# A Greasy Groove Ringed with Charge: Designing a Minibinder for Chorismate Mutase

Our target was a chorismate mutase from Neisseriales, possibly one domain of it. The family catalyses the conversion of chorismate to prephenate, on the route to phenylalanine and tyrosine. The patch we aimed at posed a mixed chemical problem: oily side chains lay close to acidic and basic ones, so a binder had to bury hydrophobic surface without leaving charges badly matched.

The structures in this talk were computed, and each verdict on a candidate came from predicted interface scores, not from measured affinities.

Target sequence: MLSNGYRKLSKILAISLLAITTNTYAAQCNTKSLDSMFNLMAQRNSLMMGVAAYKYIKKSSVYDSKQELTVLQNSLNTADTYQLNADKLMVFVQIQMDLSKQIQAQLIEHWKTLPSDAPDPAITPDISTLRAQIAAIDNKLYEQIATNVGNLKQCSKDTTLRQYTKAMQGIKGIPTDPDYNLVVIAALKNISK

Starting binder, a helical minibinder of 63 residues: MTKEELEWLKTILPEILKSIFEDYPDTDLAIKFFVKYHRKFMTPEMQKEFDDFIKDYKEFLKE

On the target, Leu69, Leu72, Met90, Val91, Ile95 and Val183 offered hydrophobic surface. Asp87, Lys88, Lys101 and Asp177 supplied charge around it. The binder met this surface with two helices and the loop between them. Each candidate was compared with the parent sequence, meaning the best design so far.

## Asp87 and the Lys101 end

We began on the binder's first helix with Glu15Arg. Predicted affinity increased, and the replacement was carried into the parent sequence. Glu15 had packed on the target's Asp87 and Met90, with its negative charge close to that of Asp87. Arg15 kept both neighbors and formed a salt bridge with Asp87. The likely reason is simple: a repulsive pairing of charges became an attractive one.

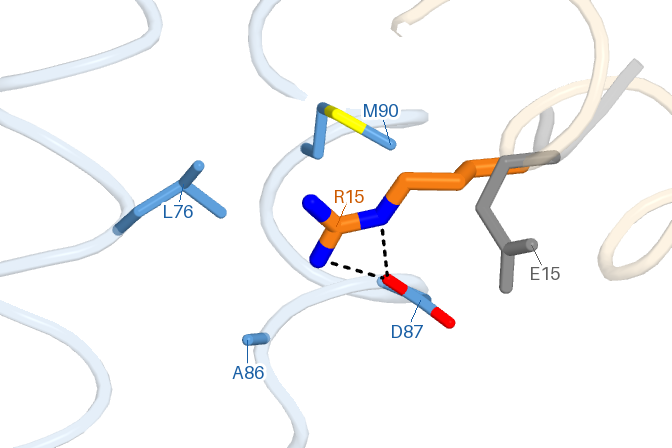
Close-up of Glu15Arg, with the old side chain in gray, the new one in orange and target residues including Asp87 and Met90 in blue. Each close-up shows one of several predicted models, with close polar atoms joined by dashes; the text follows the consensus of the predictions, so the two can differ.

The next candidate, Phe41Asp, sat on the second helix, and its predicted binding was unchanged. The parent sequence stayed as it was. Phe41 had packed on the target's Val62, Lys101, Gln102 and Ala105. Asp41 gave up that broad contact, touched Tyr63 and made a salt bridge with Lys101. The new charge pairing may have paid for the lost hydrophobic packing.

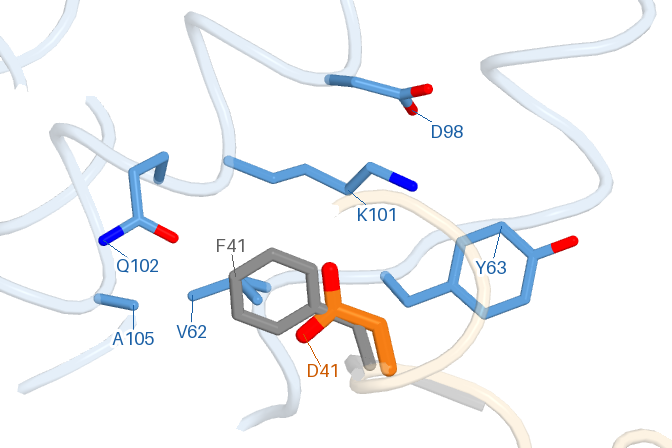
Close-up of Phe41Asp, with target residues Val62, Tyr63, Asp98, Lys101, Gln102 and Ala105.

## The loop and the first helix

In the loop between the helices we tried Tyr24Lys, which was predicted to diminish binding severely, so it was not kept. Tyr24 had packed on the target's Val91, Ala186 and Ala187. Lys24 held no lasting contact with the target, and the whole binder settled into a different predicted pose. Glu4, far away on the first helix, lost its contacts with Ser65, Lys66 and Leu69. A charged, flexible lysine was probably a poor substitute for an aromatic ring against those small hydrophobic residues.

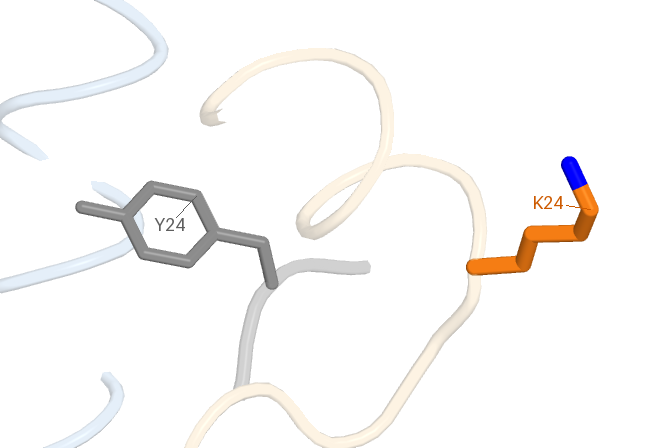
Close-up of Tyr24Lys, with the old binder laid onto the new pose and no target residue close enough to be drawn.

Back at position 15, the candidate was Arg15Leu. Predicted affinity decreased, and arginine stayed in the parent sequence. Leu15 still packed on the target's Met90, but it lost both the contact and the salt bridge with Asp87. An uncharged side chain could not answer the aspartate, which plausibly accounts for the drop. Together with the first candidate, this suggests that removing glutamate's negative charge is not enough to match arginine here.

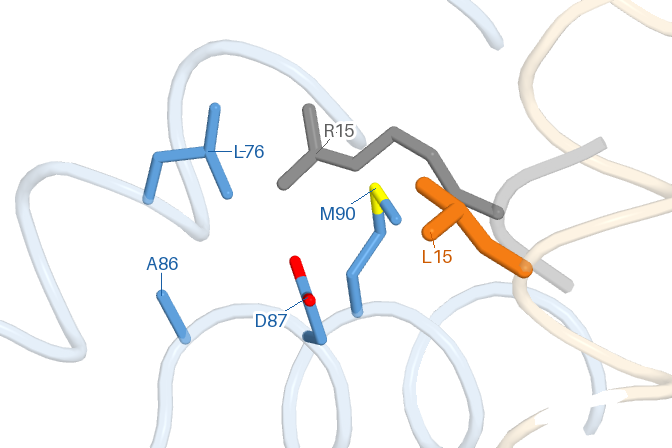
Close-up of Arg15Leu, with target residues Leu76, Ala86, Asp87 and Met90.

## The middle of both helices

Phe34Tyr, on the second helix, left predicted binding unchanged, and the parent sequence kept its phenylalanine. Phe34 had made only light contact with the target's Gln94 and Asp98; Tyr34 packed on Gln94. Both side chains are large and aromatic, so the added hydroxyl apparently made little difference.

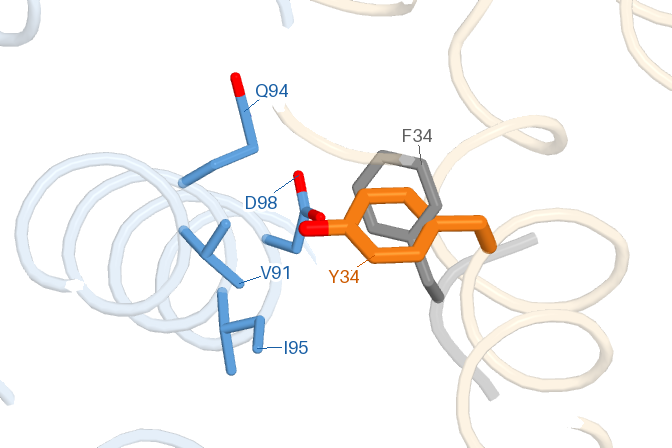
Close-up of Phe34Tyr, with target residues Val91, Gln94, Ile95 and Asp98.

On the first helix came Ile16Ser. This candidate's predicted affinity was far lower, and the replacement was dropped. Ile16 had packed on the target's Val91 and Gln94, whereas Ser16 kept no steady contact with either. Nearby, Glu7 and Trp8 also lost their packing on Leu69. The small, polar serine probably could not fill the space of a branched hydrophobic side chain.

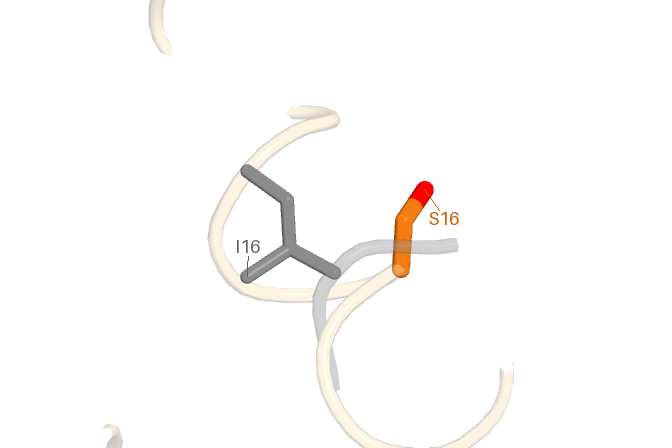
Close-up of Ile16Ser, with the old binder laid onto the new pose and no target residue close enough to be drawn.

We then returned to position 34 with Phe34Ser, and predicted binding was greatly reduced. The parent sequence again held. Ser34 lost the light contacts with the target's Gln94 and Asp98. Those contacts were too slight to explain so large a fall on their own. Tyrosine had been tolerated here, so the loss of a bulky aromatic side chain is a reasonable suspect, though the contacts do not prove it.

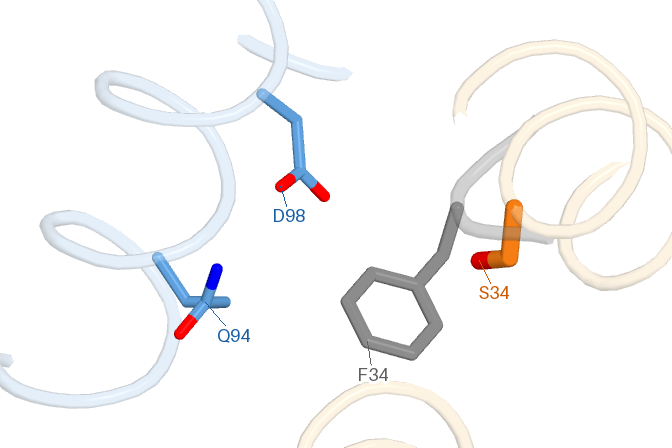
Close-up of Phe34Ser, with target residues Gln94 and Asp98.

## Val183, Lys88 and the Lys101 end again

Ala30Ile, on the second helix, was predicted to boost binding, and isoleucine joined Arg15 in the parent sequence. Ala30 had lain at the edge of contact with the target's Val183; Ile30 packed on it properly. A larger hydrophobic side chain probably covered more of that oily surface. Some contacts elsewhere shifted too: Ile12 gained Leu69, while Asp23 lost Asn190.

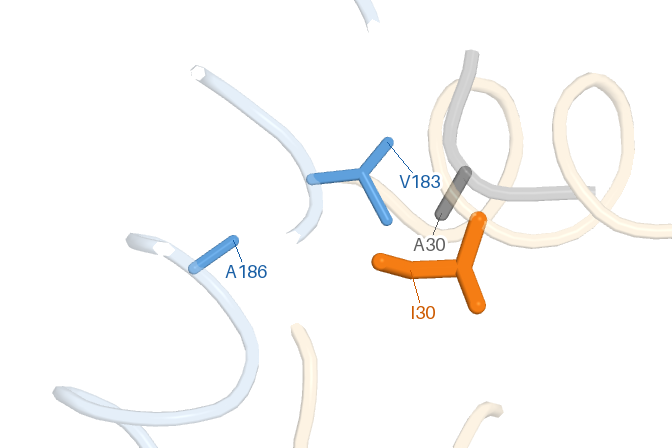
Close-up of Ala30Ile, with target residues Val183 and Ala186.

At the end of the first helix, Asp23Glu kept the negative charge but lengthened the side chain. Predicted affinity was lower, and aspartate was retained. The local contacts pointed the other way: Asp23 had packed on the target's Lys88, and Glu23 did the same while adding a salt bridge. Elsewhere, Trp8 lost its packing on Leu69 and His38 lost a hydrogen bond to Gln94. Whether those losses caused the decline is not clear, and the new salt bridge certainly does not explain it.

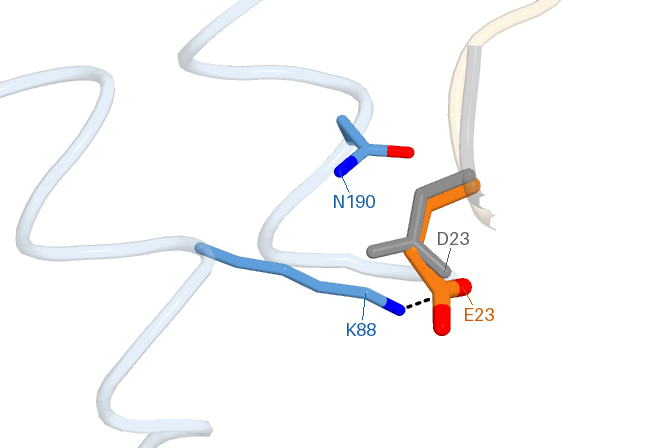
Close-up of Asp23Glu, with target residues Lys88 and Asn190.

Phe41Tyr took us back to the far end of the second helix. Predicted binding was reduced, so phenylalanine remained. Tyr41 still packed on the target's Val62, Tyr63 and Lys101, but contacts with Gln102 and Ala105 disappeared. Lost packing may have contributed, yet it cannot be the whole rule: Asp41 had given up more of it without a predicted penalty, in an earlier parent sequence. Aspartate, however, had brought a salt bridge with Lys101, and tyrosine brought no such compensation.

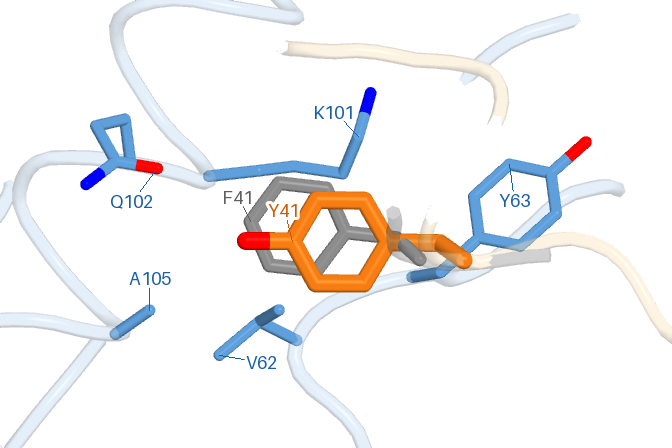
Close-up of Phe41Tyr, with target residues Val62, Tyr63, Lys101, Gln102 and Ala105.

## Val91 and its neighbors

The candidate Ile16Val made a much subtler change than serine had. Even so, it was predicted to diminish binding by a large margin, and isoleucine stayed. Ile16 had packed on the target's Met90, Val91 and Gln94; Val16 kept only Val91. Valine is hydrophobic but smaller, so reduced reach is the likeliest reason.

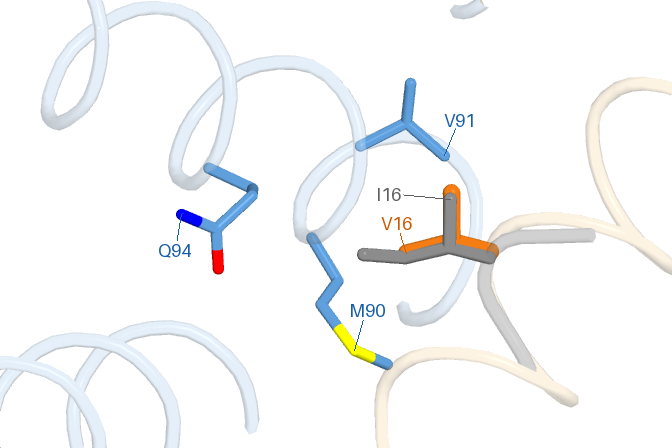
Close-up of Ile16Val, with target residues Met90, Val91 and Gln94.

Across the groove, Ile30Phe replaced the recently introduced isoleucine. Predicted affinity increased, and Phe30 entered the parent sequence alongside Arg15. Where Ile30 had packed on the target's Val183 alone, Phe30 also reached Val91, Ile95, Ala186 and Ala187. The larger aromatic side chain probably buried more of this hydrophobic surface.

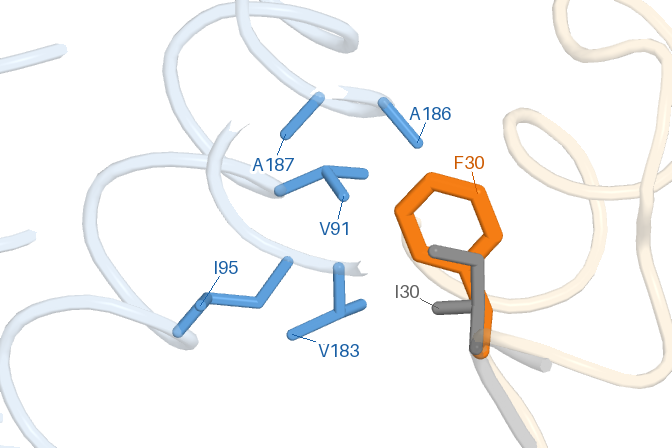
Close-up of Ile30Phe, with target residues Val91, Ile95, Val183, Ala186 and Ala187.

With Phe30 in place, Ile16Val was tried again. Predicted binding was once more reduced, this time plainly rather than drastically, and isoleucine was kept. Val16 packed on the target's Met90 and Val91 but lost Gln94, as it had in the earlier background. The smaller side chain again seems the simplest explanation.

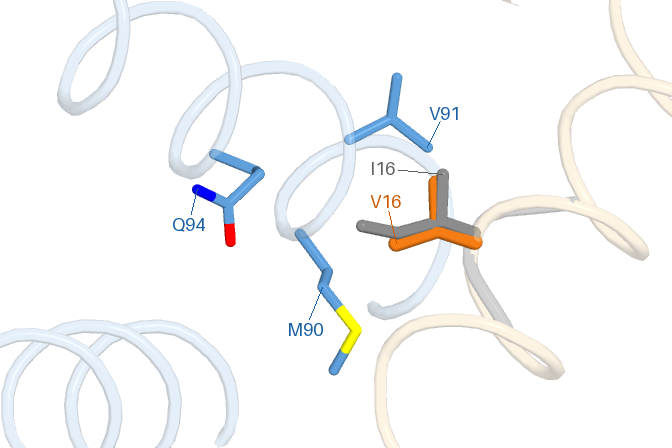
Close-up of Ile16Val in the parent sequence carrying Phe30, with target residues Met90, Val91 and Gln94.

Phe30Met then tested a flexible hydrophobic side chain in place of the ring. Predicted binding was unchanged, and the parent sequence kept Phe30. Met30 packed only on the target's Val183, losing Phe30's other four partners. The contact list therefore does not explain the even result. It does suggest that position 30 can accept a large hydrophobic side chain without needing an aromatic one.

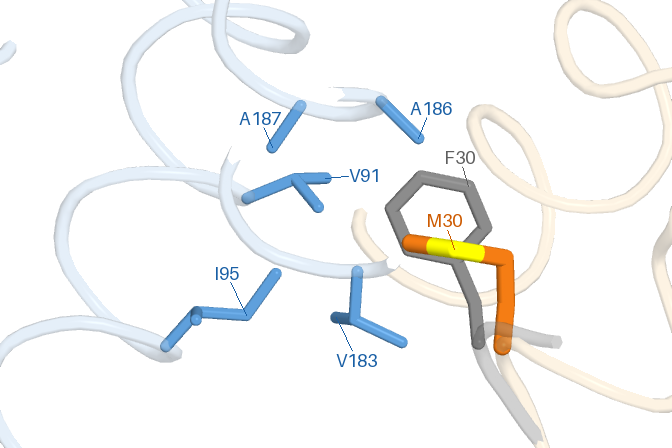
Close-up of Phe30Met, with target residues Val91, Ile95, Val183, Ala186 and Ala187.

## The Gln94 and Leu69 side

On the first helix, Trp8Phe gave no predicted change in affinity, and tryptophan stayed. Trp8 had packed on the target's Leu69 and Gln94 and hydrogen-bonded to Gln94. Phe8 lost that bond and the Leu69 contact, but packed on Leu72 and Gln94. Keeping a large aromatic side chain may have been enough to offset the loss.

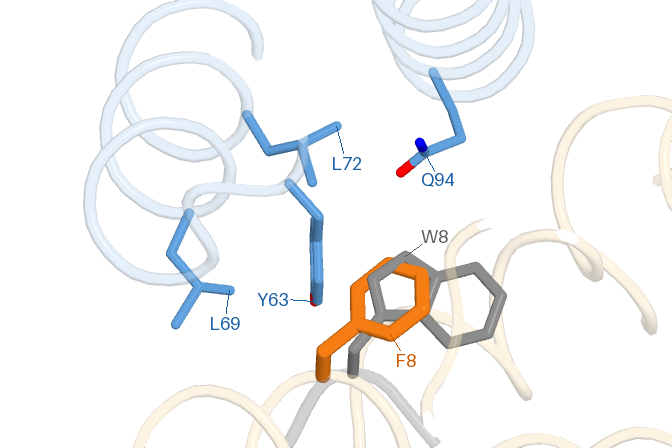
Close-up of Trp8Phe, with target residues Tyr63, Leu69, Leu72 and Gln94.

## The design that emerged

The best design was the parent sequence carrying Glu15Arg and Ala30Phe, the latter reached by way of isoleucine. Its predicted affinity was far higher than that of the starting binder, and its computed interface was confident. Whether it binds in reality remains unknown.

Final binder: MTKEELEWLKTILPRILKSIFEDYPDTDLFIKFFVKYHRKFMTPEMQKEFDDFIKDYKEFLKE

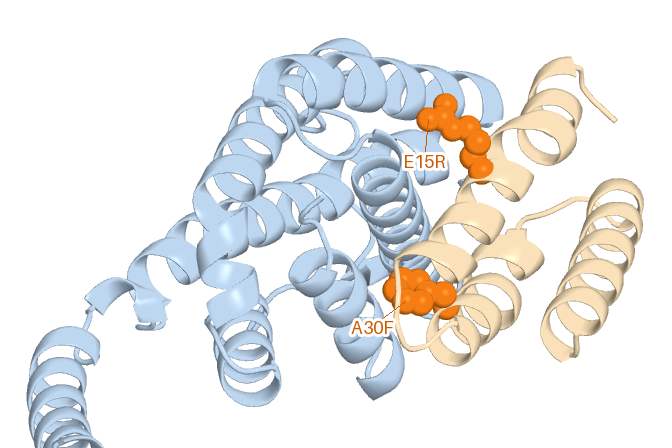
The whole final complex, with the target in pale blue, the binder in pale orange and the side chains that differ from the start as orange spheres.

## What this target wants from a binder

The predictions favored a hydrophobic core with selective charge matching around it. At binder position 15, arginine suited the target's Asp87 better than glutamate or leucine did. At position 30, bulk was favored over alanine: isoleucine helped, phenylalanine helped further, and methionine matched phenylalanine.

Position 16 called for isoleucine beside Val91 and Gln94. Serine and valine both fell short, so it seems wise to avoid small side chains there, even hydrophobic ones. Position 34 accepted phenylalanine or tyrosine but not serine. In the loop, Tyr24 was worth keeping over lysine, and at position 8 either tryptophan or phenylalanine served.

Two positions demand more caution. At 41, phenylalanine was favored over tyrosine, while aspartate held level, perhaps through Lys101. At 23, aspartate was favored over glutamate despite the latter's extra salt bridge. A newly formed charged contact, then, is not by itself a reason to expect tighter binding.